Client: The target is succinate dehydrogenase assembly factor 2 from Teredinibacter turnerae: MDINRLRWASRRGMLELDLVLLPFLENHFHSLNAEDQRFFETLLECEDQDLFNWFLRKNLPDDENLRRIVTIILSHTGLQDGR

The starting antibody Fv, numbered sequentially along each chain, is: VH: EVQLQQSGPELVKPGASVKMSCKASGYTFTLNVIHWVKQKPGQGLEWIGYIILFNGDAKYNEKFKGKATLTSDKSSSTAYMELSSLTSEDSAVYYCARLSFDYYWGQGTLVTVSA VL: DIVMTQSPATLSVTPGDRVSLSCRASQSIKDNVHWYRQKSHESPRLLIKYASTRESGIPSRFSGSGSGSDFTLSINSVEPEDVGVYYCQNTGGSTITFGSGTKLEIK

Modelled complex:
Amino acid sequence: MDINRLRWASRRGMLELDLVLLPFLENHFHSLNAEDQRFFETLLECEDQDLFNWFLRKNLPDDENLRRIVTIILSHTGLQDGR
Amino acid sequence: EVQLQQSGPELVKPGASVKMSCKASGYTFTLNVIHWVKQKPGQGLEWIGYIILFNGDAKYNEKFKGKATLTSDKSSSTAYMELSSLTSEDSAVYYCARLSFDYYWGQGTLVTVSA
Amino acid sequence: DIVMTQSPATLSVTPGDRVSLSCRASQSIKDNVHWYRQKSHESPRLLIKYASTRESGIPSRFSGSGSGSDFTLSINSVEPEDVGVYYCQNTGGSTITFGSGTKLEIK
């Protein structure tokens, strides 16, 4: 686990994604178990179009592992349209 | 299709304030960030800041703090920008835009500050 | 703030010429640079995102290259409708900044 590499990969240059991924990395990544940390690293390899759809349109991924980490991240963001 | 519709041109006097609007329609995102960009006649583009429509959270270019105030009305999907203490340096076209993912731009609002 | 330096300021060319427009960032921004064209009295239009990805509907004569701090927009055969001002945009820093623009003219 290289935190500088994770920061580099988490900064997408798409503000909507940066507002979701960077706070999660800084505040919650370290409290994940090792398996979920690997899922986060795998998630960062995905294309921005997919990440946008998953996080901003709540079209969750089909892959069970990606769906799990996306769901965890969404549970920690305060940037979604609230109830 | 996302669309950004801006309010019409404004002719205003120095020292006054002006408030312009940017209505977003056609979007399906849970998080819609609207940016504002200034362009003086014959000059380049300058980022003012952004606002998140649903909750009104805004971030400003430090240069525009105290000059620009960004607000939103969630029920009408409208972002607003107010410019205060107007001078000739504020004469410009002001765009609202999405600067990521789909990159839509409004048509611009011309503000002319004239004595 | 990250300063985006564009050159040249004005480029006068003949239709069919290959041209290159330069954009340099004051710090490394990876590929977080985007290119727009603005025609007279119009809003900017995205041409290239993330240094090299052509936006849907943009003619293939437009291409982008570079990474880190040095970026280039290329037009491999200029057409008359390409007249306008070209801007690069940085999204790699904490604020968004634009280059000063390159005006493309047909002589």
């Amino acid at each position: 686990m290289d935190i500088n590499r994770l920061r580099w990969a988490s900064r997408r240059g798409m503000l909507e994604l940066d507002l979701v991924l960077l706070p999660f990395l800084e505040n919650h990544f370290h409290s994940l178990n090792a398996e979920d940390q690997r899922f986060f690293e795998t998630l960062l390899e995905c294309e921005d179009q997919d990440l946008f759809n998953w996080f901003l349109r709540k079209n969750l991924p089909d892959d069970e592992n990606l769906r799990r980490i996306v769901t965890i991240i969404l549970s920690h963001t305060g940037l979604q349209d609230g109830r | 299709e996302v669309q950004l519709q801006q309010s019409g041109p404004e002719l205003v006097k120095p020292g006054a304030s002006v408030k312009m609007s940017c209505k977003a329609s056609g979007y399906t995102f849970t998080l819609n960030v609207i940016h504002w960009v200034k362009q003086k006649p014959g000059q380049g583009l300058e980022w003012i800041g952004y606002i998140i429509l649903f909750n009104g959270d805004a971030k400003y270019n430090e240069k525009f703090k105290g000059k620009a105030t960004l607000t939103s009305d969630k029920s009408s999907s409208t972002a607003y920008m107010e410019l205060s203490s107007l001078t000739s340096e504020d004469s410009a076209v002001y765009y609202c835009a999405r600067l990521s993912f789909d990159y839509y731009w409004g048509q611009g609002t011309l503000v002319t500050v004239s004595a | 703030d990250i300063v985006m330096t564009q050159s040249p300021a004005t480029l006068s060319v003949t239709p069919g010429d290959r041209v290159s427009l330069s954009c340099r960032a004051s710090q490394s921004i990876k590929d977080n640079v985007h290119w727009y064209r603005q025609k007279s009295h119009e809003s900017p239009r995205l041409l290239i995102k993330y240094a090299s990805t052509r936006e849907s509907g943009i003619p293939s004569r437009f291409s982008g290259s570079g990474s880190g701090s040095d970026f280039t927009l290329s037009i491999n055969s200029v057409e008359p409708e390409d007249v306008g001002v070209y801007y690069c945009q940085n999204t790699g820093g904490s604020t968004i900044t634009f280059g000063s623009g390159t005006k493309l003219e047909i002589k």

Consultant: Every structure and outcome here is a computed prediction, with no lab measurement behind it.

Client: VH Phe101 packs against target Met14, Gln49, Phe52 and Arg57. Tell me whether Phe101→Tyr gains or loses predicted affinity.

Consultant: It gains predicted affinity and becomes the baseline. The ring still rests on target Met14 and Phe52 and now hydrogen-bonds to Arg57. The added hydroxyl probably suits this partly polar patch.

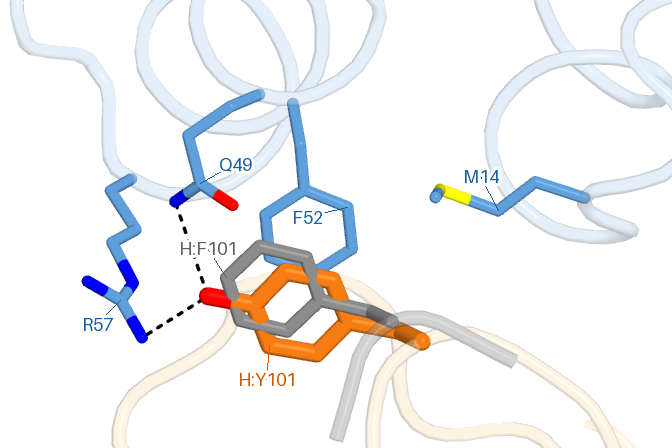
VH Phe101→Tyr near target Met14, Phe52 and Arg57, with the old side chain gray, the new orange and target residues blue. Here and below, any dashes link polar atoms that lie close in one sampled model; some don't hold up in repeat predictions, and the text doesn't count them.

Client: VL Ile96 has no lasting target contact. Could Ile96→Tyr boost binding?

Consultant: No, predicted binding stays about level, so the baseline stands. Tyrosine reaches target Leu15 and hydrogen-bonds to its backbone, but these contacts bring no evident gain.

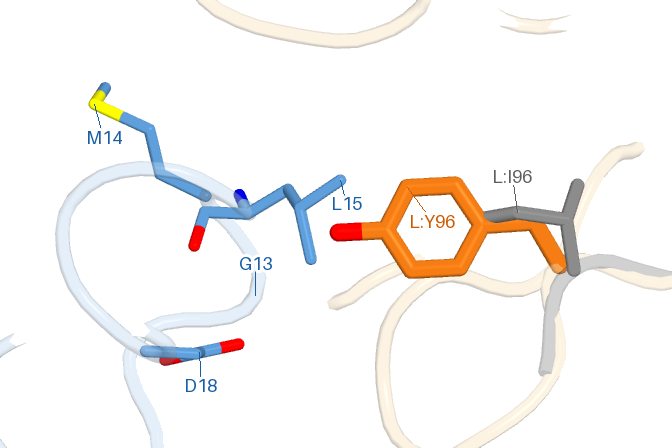
VL Ile96→Tyr beside target Met14 and Leu15.

Client: VH Ser100 lies against target Met14 and hydrogen-bonds to Glu16. Is Ser100→Gly an upgrade?

Consultant: No, it's a predicted downgrade, with no reliable docking. Losing the serine hydroxyl may loosen the hold on target Glu16 in this setting.

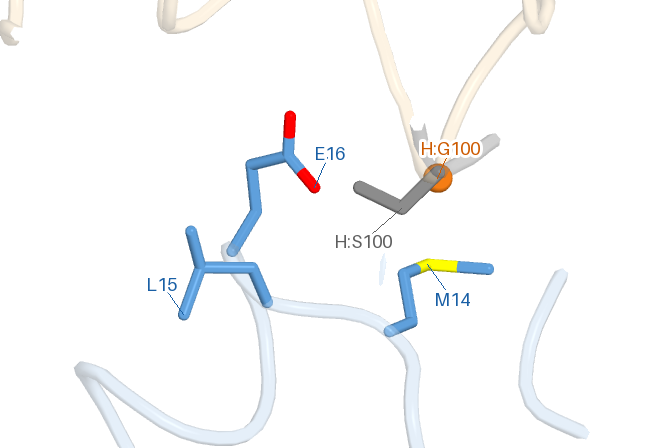
VH Ser100→Gly on the earlier pose, near target Met14 and Glu16.

Client: VH Val33 touches target Leu15 and Glu16, and VH Arg98 forms a salt bridge with Glu16. Does Val33→Thr with Arg98→Thr gain or lose affinity?

Consultant: It loses heavily in the prediction, and its placement is uncertain. The pair removes a charge partner and puts a polar group beside a leucine; either could be responsible.

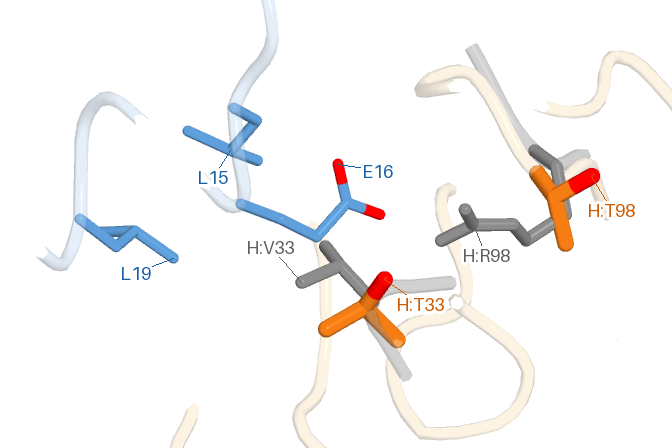
VH Val33→Thr and Arg98→Thr on the earlier pose, near target Leu15 and Glu16.

Client: VH Leu31 contacts target Glu16, Leu56 and Leu79, while Ser100 and Tyr101 hold Glu16, Met14, Phe52 and Arg57 between them. Could VH Leu31→Trp, Ser100→Phe and Tyr101→His boost binding?

Consultant: No, predicted binding falls sharply, leaving no dependable structure. Two bulky rings may crowd the interface, and histidine lacks tyrosine's reach.

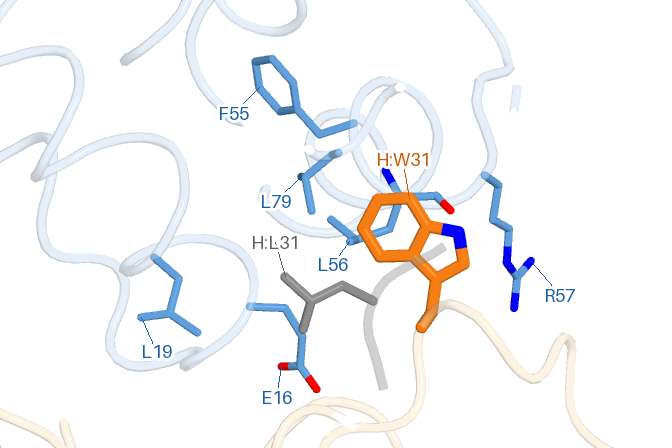
VH Leu31→Trp on the earlier pose, among target Glu16, Leu19, Leu56 and Leu79.

Client: VH Phe54 grazes target Gly78 and Asp81, while VH Val33 and Ser100 cover target Met14 through Glu16. Are VH Val33→Ser, Phe54→Glu and Ser100→Pro an upgrade?

Consultant: No, they're a large predicted downgrade, without a convincing fit. Serine offers less nonpolar surface, glutamate may repel target Asp81, and proline constrains the loop, but their effects can't be separated.

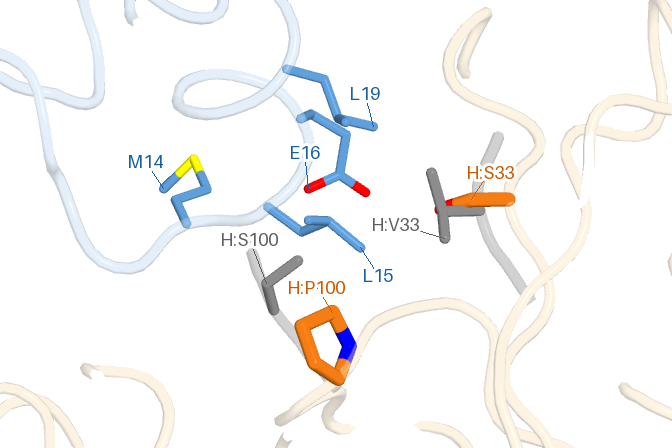
VH Val33→Ser and Ser100→Pro on the earlier pose, near target Met14, Leu15 and Glu16.

Client: VH Phe29 rests on target Phe52, VH Tyr101 bonds to Arg57, and VL Thr91 bonds to the Gly13 backbone. What happens to affinity with VH Phe29→Glu, VH Tyr101→Phe and VL Thr91→Leu?

Consultant: It drops in the prediction. VH Glu29 gains a salt bridge to target Arg57, but both hydrogen bonds you mention disappear, as does the bridge from VH Arg98 to target Glu16. The losses apparently outweigh the gains.

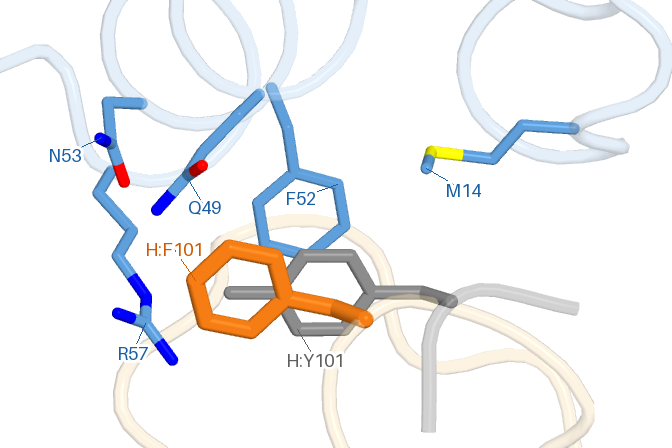
VH Tyr101→Phe near target Gln49, Phe52 and Arg57.

Client: VH Phe54 only skims target Gly78 and Asp81, and VL Asn32 packs against Gly13. Could VH Phe54→His with VL Asn32→Ser boost binding?

Consultant: Yes, predicted binding improves, and both join the baseline. Histidine brushes target Arg83, and serine brushes Arg12 and Gly13. Such faint contacts don't explain the gain or show which mutation matters.

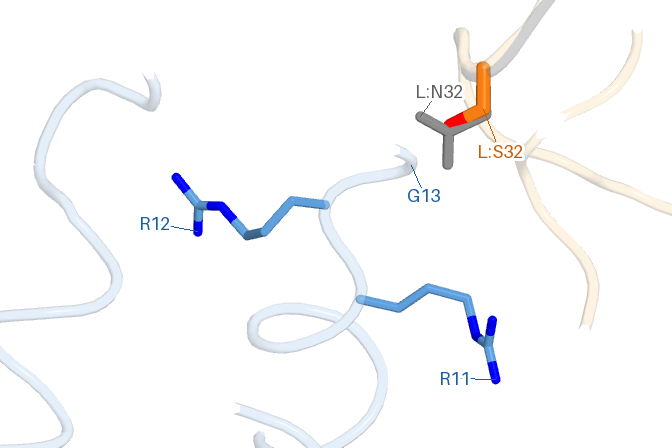
VL Asn32→Ser near target Arg11, Arg12 and Gly13.

Client: VH His35 grazes target Leu15, VH Ser100 bonds to Glu16, and VH Tyr101 now bonds to Gln49 and Arg57. Are His35→Asp, Ser100→Thr and Tyr101→Phe an upgrade?

Consultant: No, they're a major predicted downgrade, with no settled binding position. Losing the tyrosine hydroxyl plausibly contributes, as might an added negative charge near target Leu15 and Glu16.

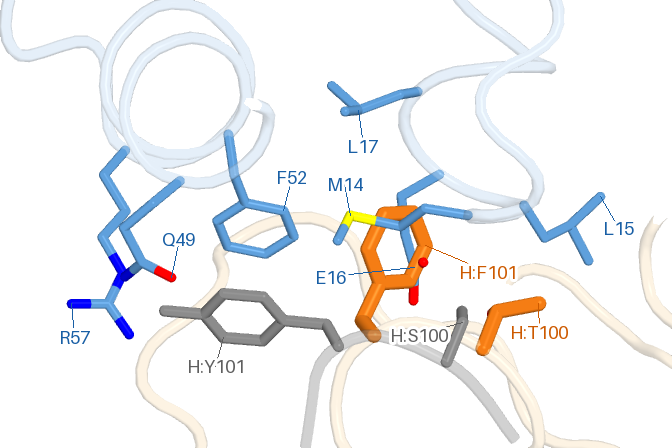
VH Tyr101→Phe and Ser100→Thr on the earlier pose, near target Glu16, Gln49 and Arg57.

Client: VH Tyr50 packs against target Leu15, VL His34 skims Gly13, and VL Gly93 bonds through its backbone to Arg11. Tell me how VH Tyr50→Ser, VL His34→Tyr and VL Gly93→Glu affect affinity.

Consultant: Predicted affinity declines. VH Ser50 loses contact, and VL Glu93 merely packs against target Arg11. VL Tyr34 bonds to the target's Gly13 backbone, but VL Tyr50 and Thr91 stop doing so. That exchange and the reduced cover on target Leu15 may both cost something.

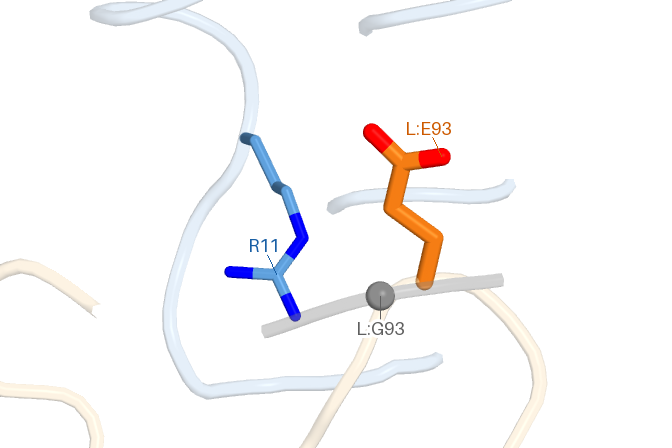
VL Gly93→Glu beside target Arg11.

Client: VH Leu53 has no persistent target contact. Could Leu53→Ile boost binding?

Consultant: No, it's expected to reduce binding. Isoleucine also stays off the target, while VH Phe29 and Thr30 pick up contacts. Nothing at the interface clearly accounts for the loss.

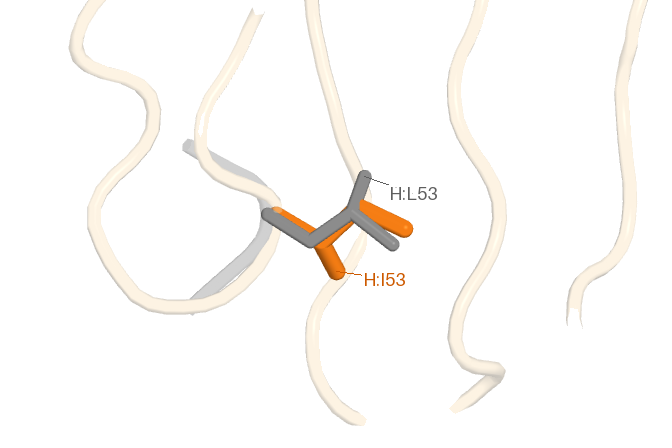
VH Leu53→Ile, with no target residue close enough to draw.

Client: VH Leu31 touches target Glu16, Leu56 and Leu79, VH Tyr50 covers Leu15, and VL Ser32 brushes Arg12 and Gly13. Are VH Leu31→Gly, VH Tyr50→Arg and VL Ser32→Ala an upgrade?

Consultant: No, they're a steep predicted downgrade, and the complex is poorly defined. Glycine probably leaves a gap among the target's leucines, and arginine brings charge to a nonpolar contact.

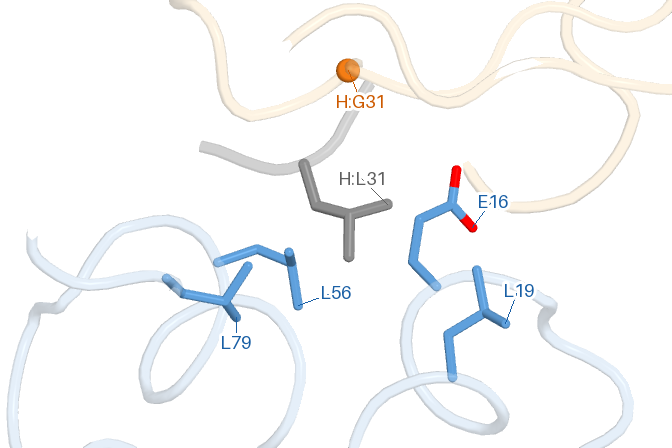
VH Leu31→Gly on the earlier pose, near target Leu19, Leu56 and Leu79.

Client: VL Ile96 still makes no regular contact. On this baseline, does Ile96→Tyr gain or lose affinity?

Consultant: This time it loses predicted affinity. Tyrosine makes the same contacts with target Leu15, while VH Tyr101 trades its bond to target Arg57 for one to Asn53. Reaching Leu15 from here seems to offer no net benefit on either baseline.

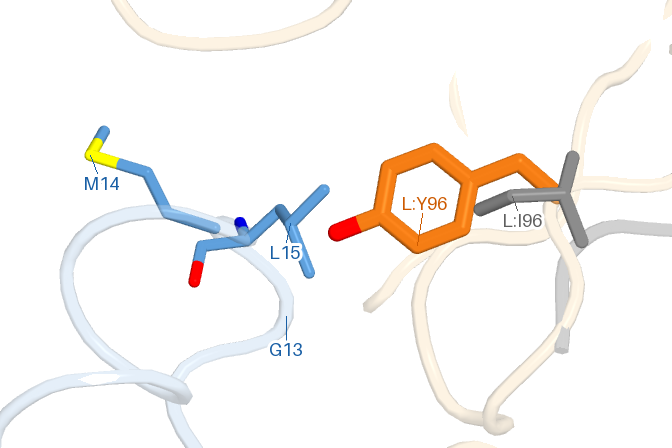
VL Ile96→Tyr beside target Gly13, Met14 and Leu15.

Client: VH Tyr50 covers target Leu15, VH Ser100 bonds to Glu16, and VL Ser32 skims Arg12 and Gly13. Could VH Tyr50→Lys, VH Ser100→Asp and VL Ser32→Pro boost binding?

Consultant: No, predicted binding is far weaker, with no trustworthy arrangement. Aspartate would face the like charge of target Glu16, and lysine likely covers Leu15 poorly, though neither is tested alone.

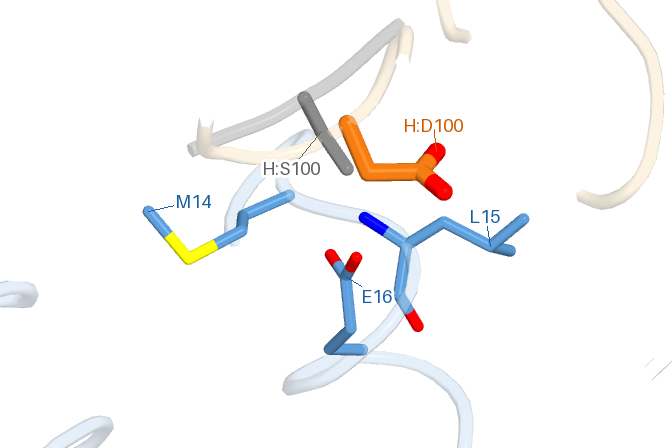
VH Ser100→Asp on the earlier pose, near target Met14 and Glu16.

Client: VH Leu31 meets target Glu16, Leu56 and Leu79, VH His54 brushes Arg83, and VL Tyr50 bonds to the Gly13 and Met14 backbone. Are VH Leu31→Gln, VH His54→Lys and VL Tyr50→Phe an upgrade?

Consultant: No, they're a severe predicted downgrade, and docking is uncertain. Possible causes are a polar amide among leucines, a positive charge near target Arg83, and the missing tyrosine hydroxyl.

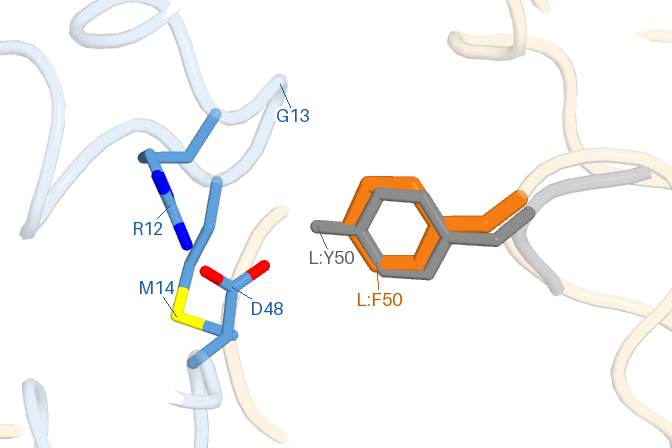
VL Tyr50→Phe on the earlier pose, near target Gly13 and Met14.

Client: VH Thr30 bonds to the backbone of target Leu56 and touches Lys58, VH Ser100 bonds to Glu16, and VL Gly92 grazes Arg11. Do VH Thr30→Pro, VH Ser100→Gly and VL Gly92→Phe gain or lose affinity?

Consultant: They gain predicted affinity, and all enter the baseline. VL Phe92 packs against target Trp8 and Arg11, bonding to the latter through its backbone. VH Pro30 rests on target Leu56. VH Gly100 makes little contact, but the backbone of VH Tyr101 takes over bonding to target Glu16. Since glycine alone was unfavorable, the new packing may compensate for it, or change what that position needs.

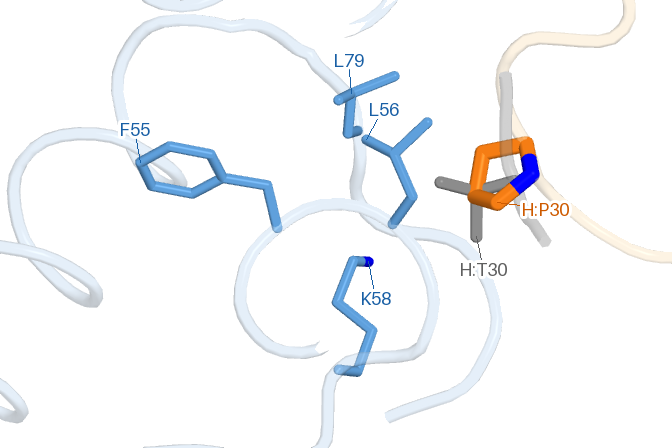
VH Thr30→Pro near target Phe55, Leu56 and Lys58.

Client: VH Gly100 only brushes target Met14 and Glu16, and VL Ser94 brushes Arg11. Could VH Gly100→Ser with VL Ser94→Asn boost binding?

Consultant: No, the prediction is weaker binding. Serine regains target Met14 and Glu16, but the backbone bond from VH Tyr101 to Glu16 goes, and asparagine still only skims Arg11. The two routes to Glu16 may be alternatives, although the asparagine could also explain the decline.

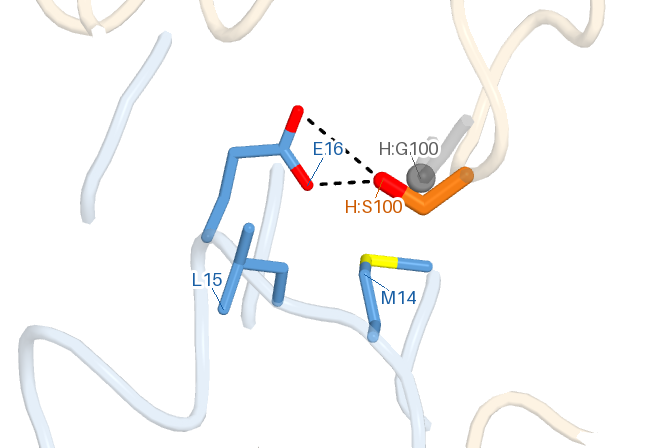
VH Gly100→Ser near target Met14 and Glu16.

Client: VH Val33 packs against target Leu15, while VH Tyr103 and VL Ser52 have no stable contact. Are VH Val33→Ile, VH Tyr103→Phe and VL Ser52→Thr an upgrade?

Consultant: Yes, they're a predicted upgrade, and all are kept. Isoleucine touches target Leu15 and Glu16, the other two stay off the target, and VL Tyr50 lets go of target Gly13. Fuller packing by isoleucine is a plausible but unisolated cause.

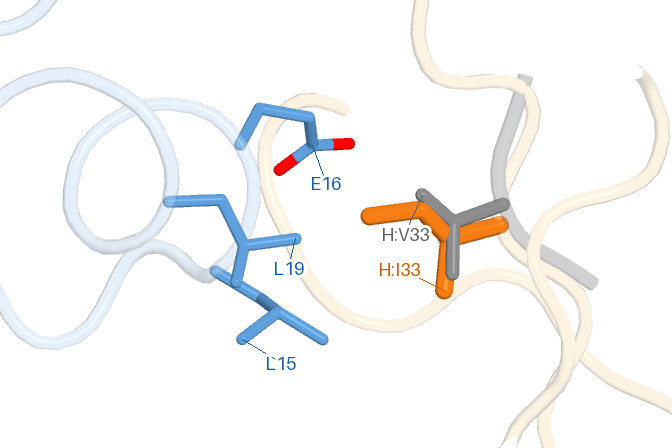
VH Val33→Ile near target Leu15, Glu16 and Leu19.

Client: Which design is best overall?

Consultant: That last one, predicted to bind far better than the start, with a confidently modelled interface. It carries VH Pro30, Ile33, His54, Gly100, Tyr101 and Phe103, plus VL Ser32, Thr52 and Phe92: VH: EVQLQQSGPELVKPGASVKMSCKASGYTFPLNIIHWVKQKPGQGLEWIGYIILHNGDAKYNEKFKGKATLTSDKSSSTAYMELSSLTSEDSAVYYCARLGYDFYWGQGTLVTVSA VL: DIVMTQSPATLSVTPGDRVSLSCRASQSIKDSVHWYRQKSHESPRLLIKYATTRESGIPSRFSGSGSGSDFTLSINSVEPEDVGVYYCQNTFGSTITFGSGTKLEIK

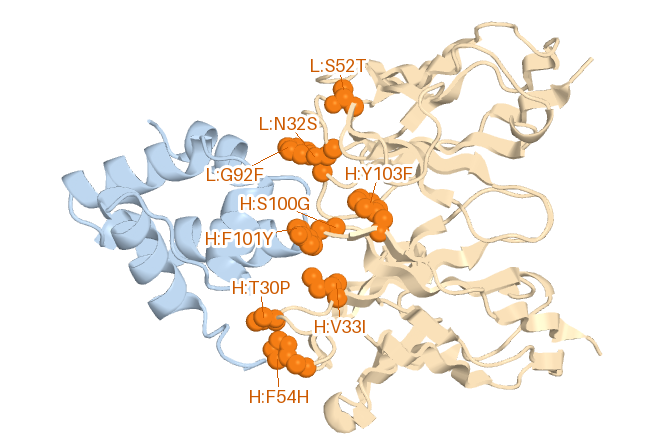
The whole final complex, with the target pale blue, the binder pale orange and side chains that differ from the start as orange spheres.

Client: What does this target want from a binder?

Consultant: The predictions favor tyrosine at VH 101, packing on target Met14 and Phe52 while hydrogen-bonding to Arg57; it is the only gain traced to a single mutation. The better designs also cover the target's leucines with nonpolar side chains: VH Leu31 on Leu19, Leu56 and Leu79, and VH Ile33 and Tyr50 on Leu15. VH Phe29 and Pro30 extend that packing to target Phe52 and Leu56. Target Glu16 appears to want a hydrogen-bond donor, from either VH Ser100 or the backbone beside Gly100.

On the other chain, the predictions favor an aromatic at VL 92 against target Trp8 and Arg11, with VL Lys30 and Thr91 bonding to the target backbone at Trp8, Arg11 and Gly13.

They disfavor polar or charged replacements against the leucines, anything larger than serine at VH 100, and removing VH Arg98 or the VH Tyr101 hydroxyl, though this evidence comes mostly from combined mutations. Extra contacts alone, as with VL Tyr96, don't ensure better predicted binding.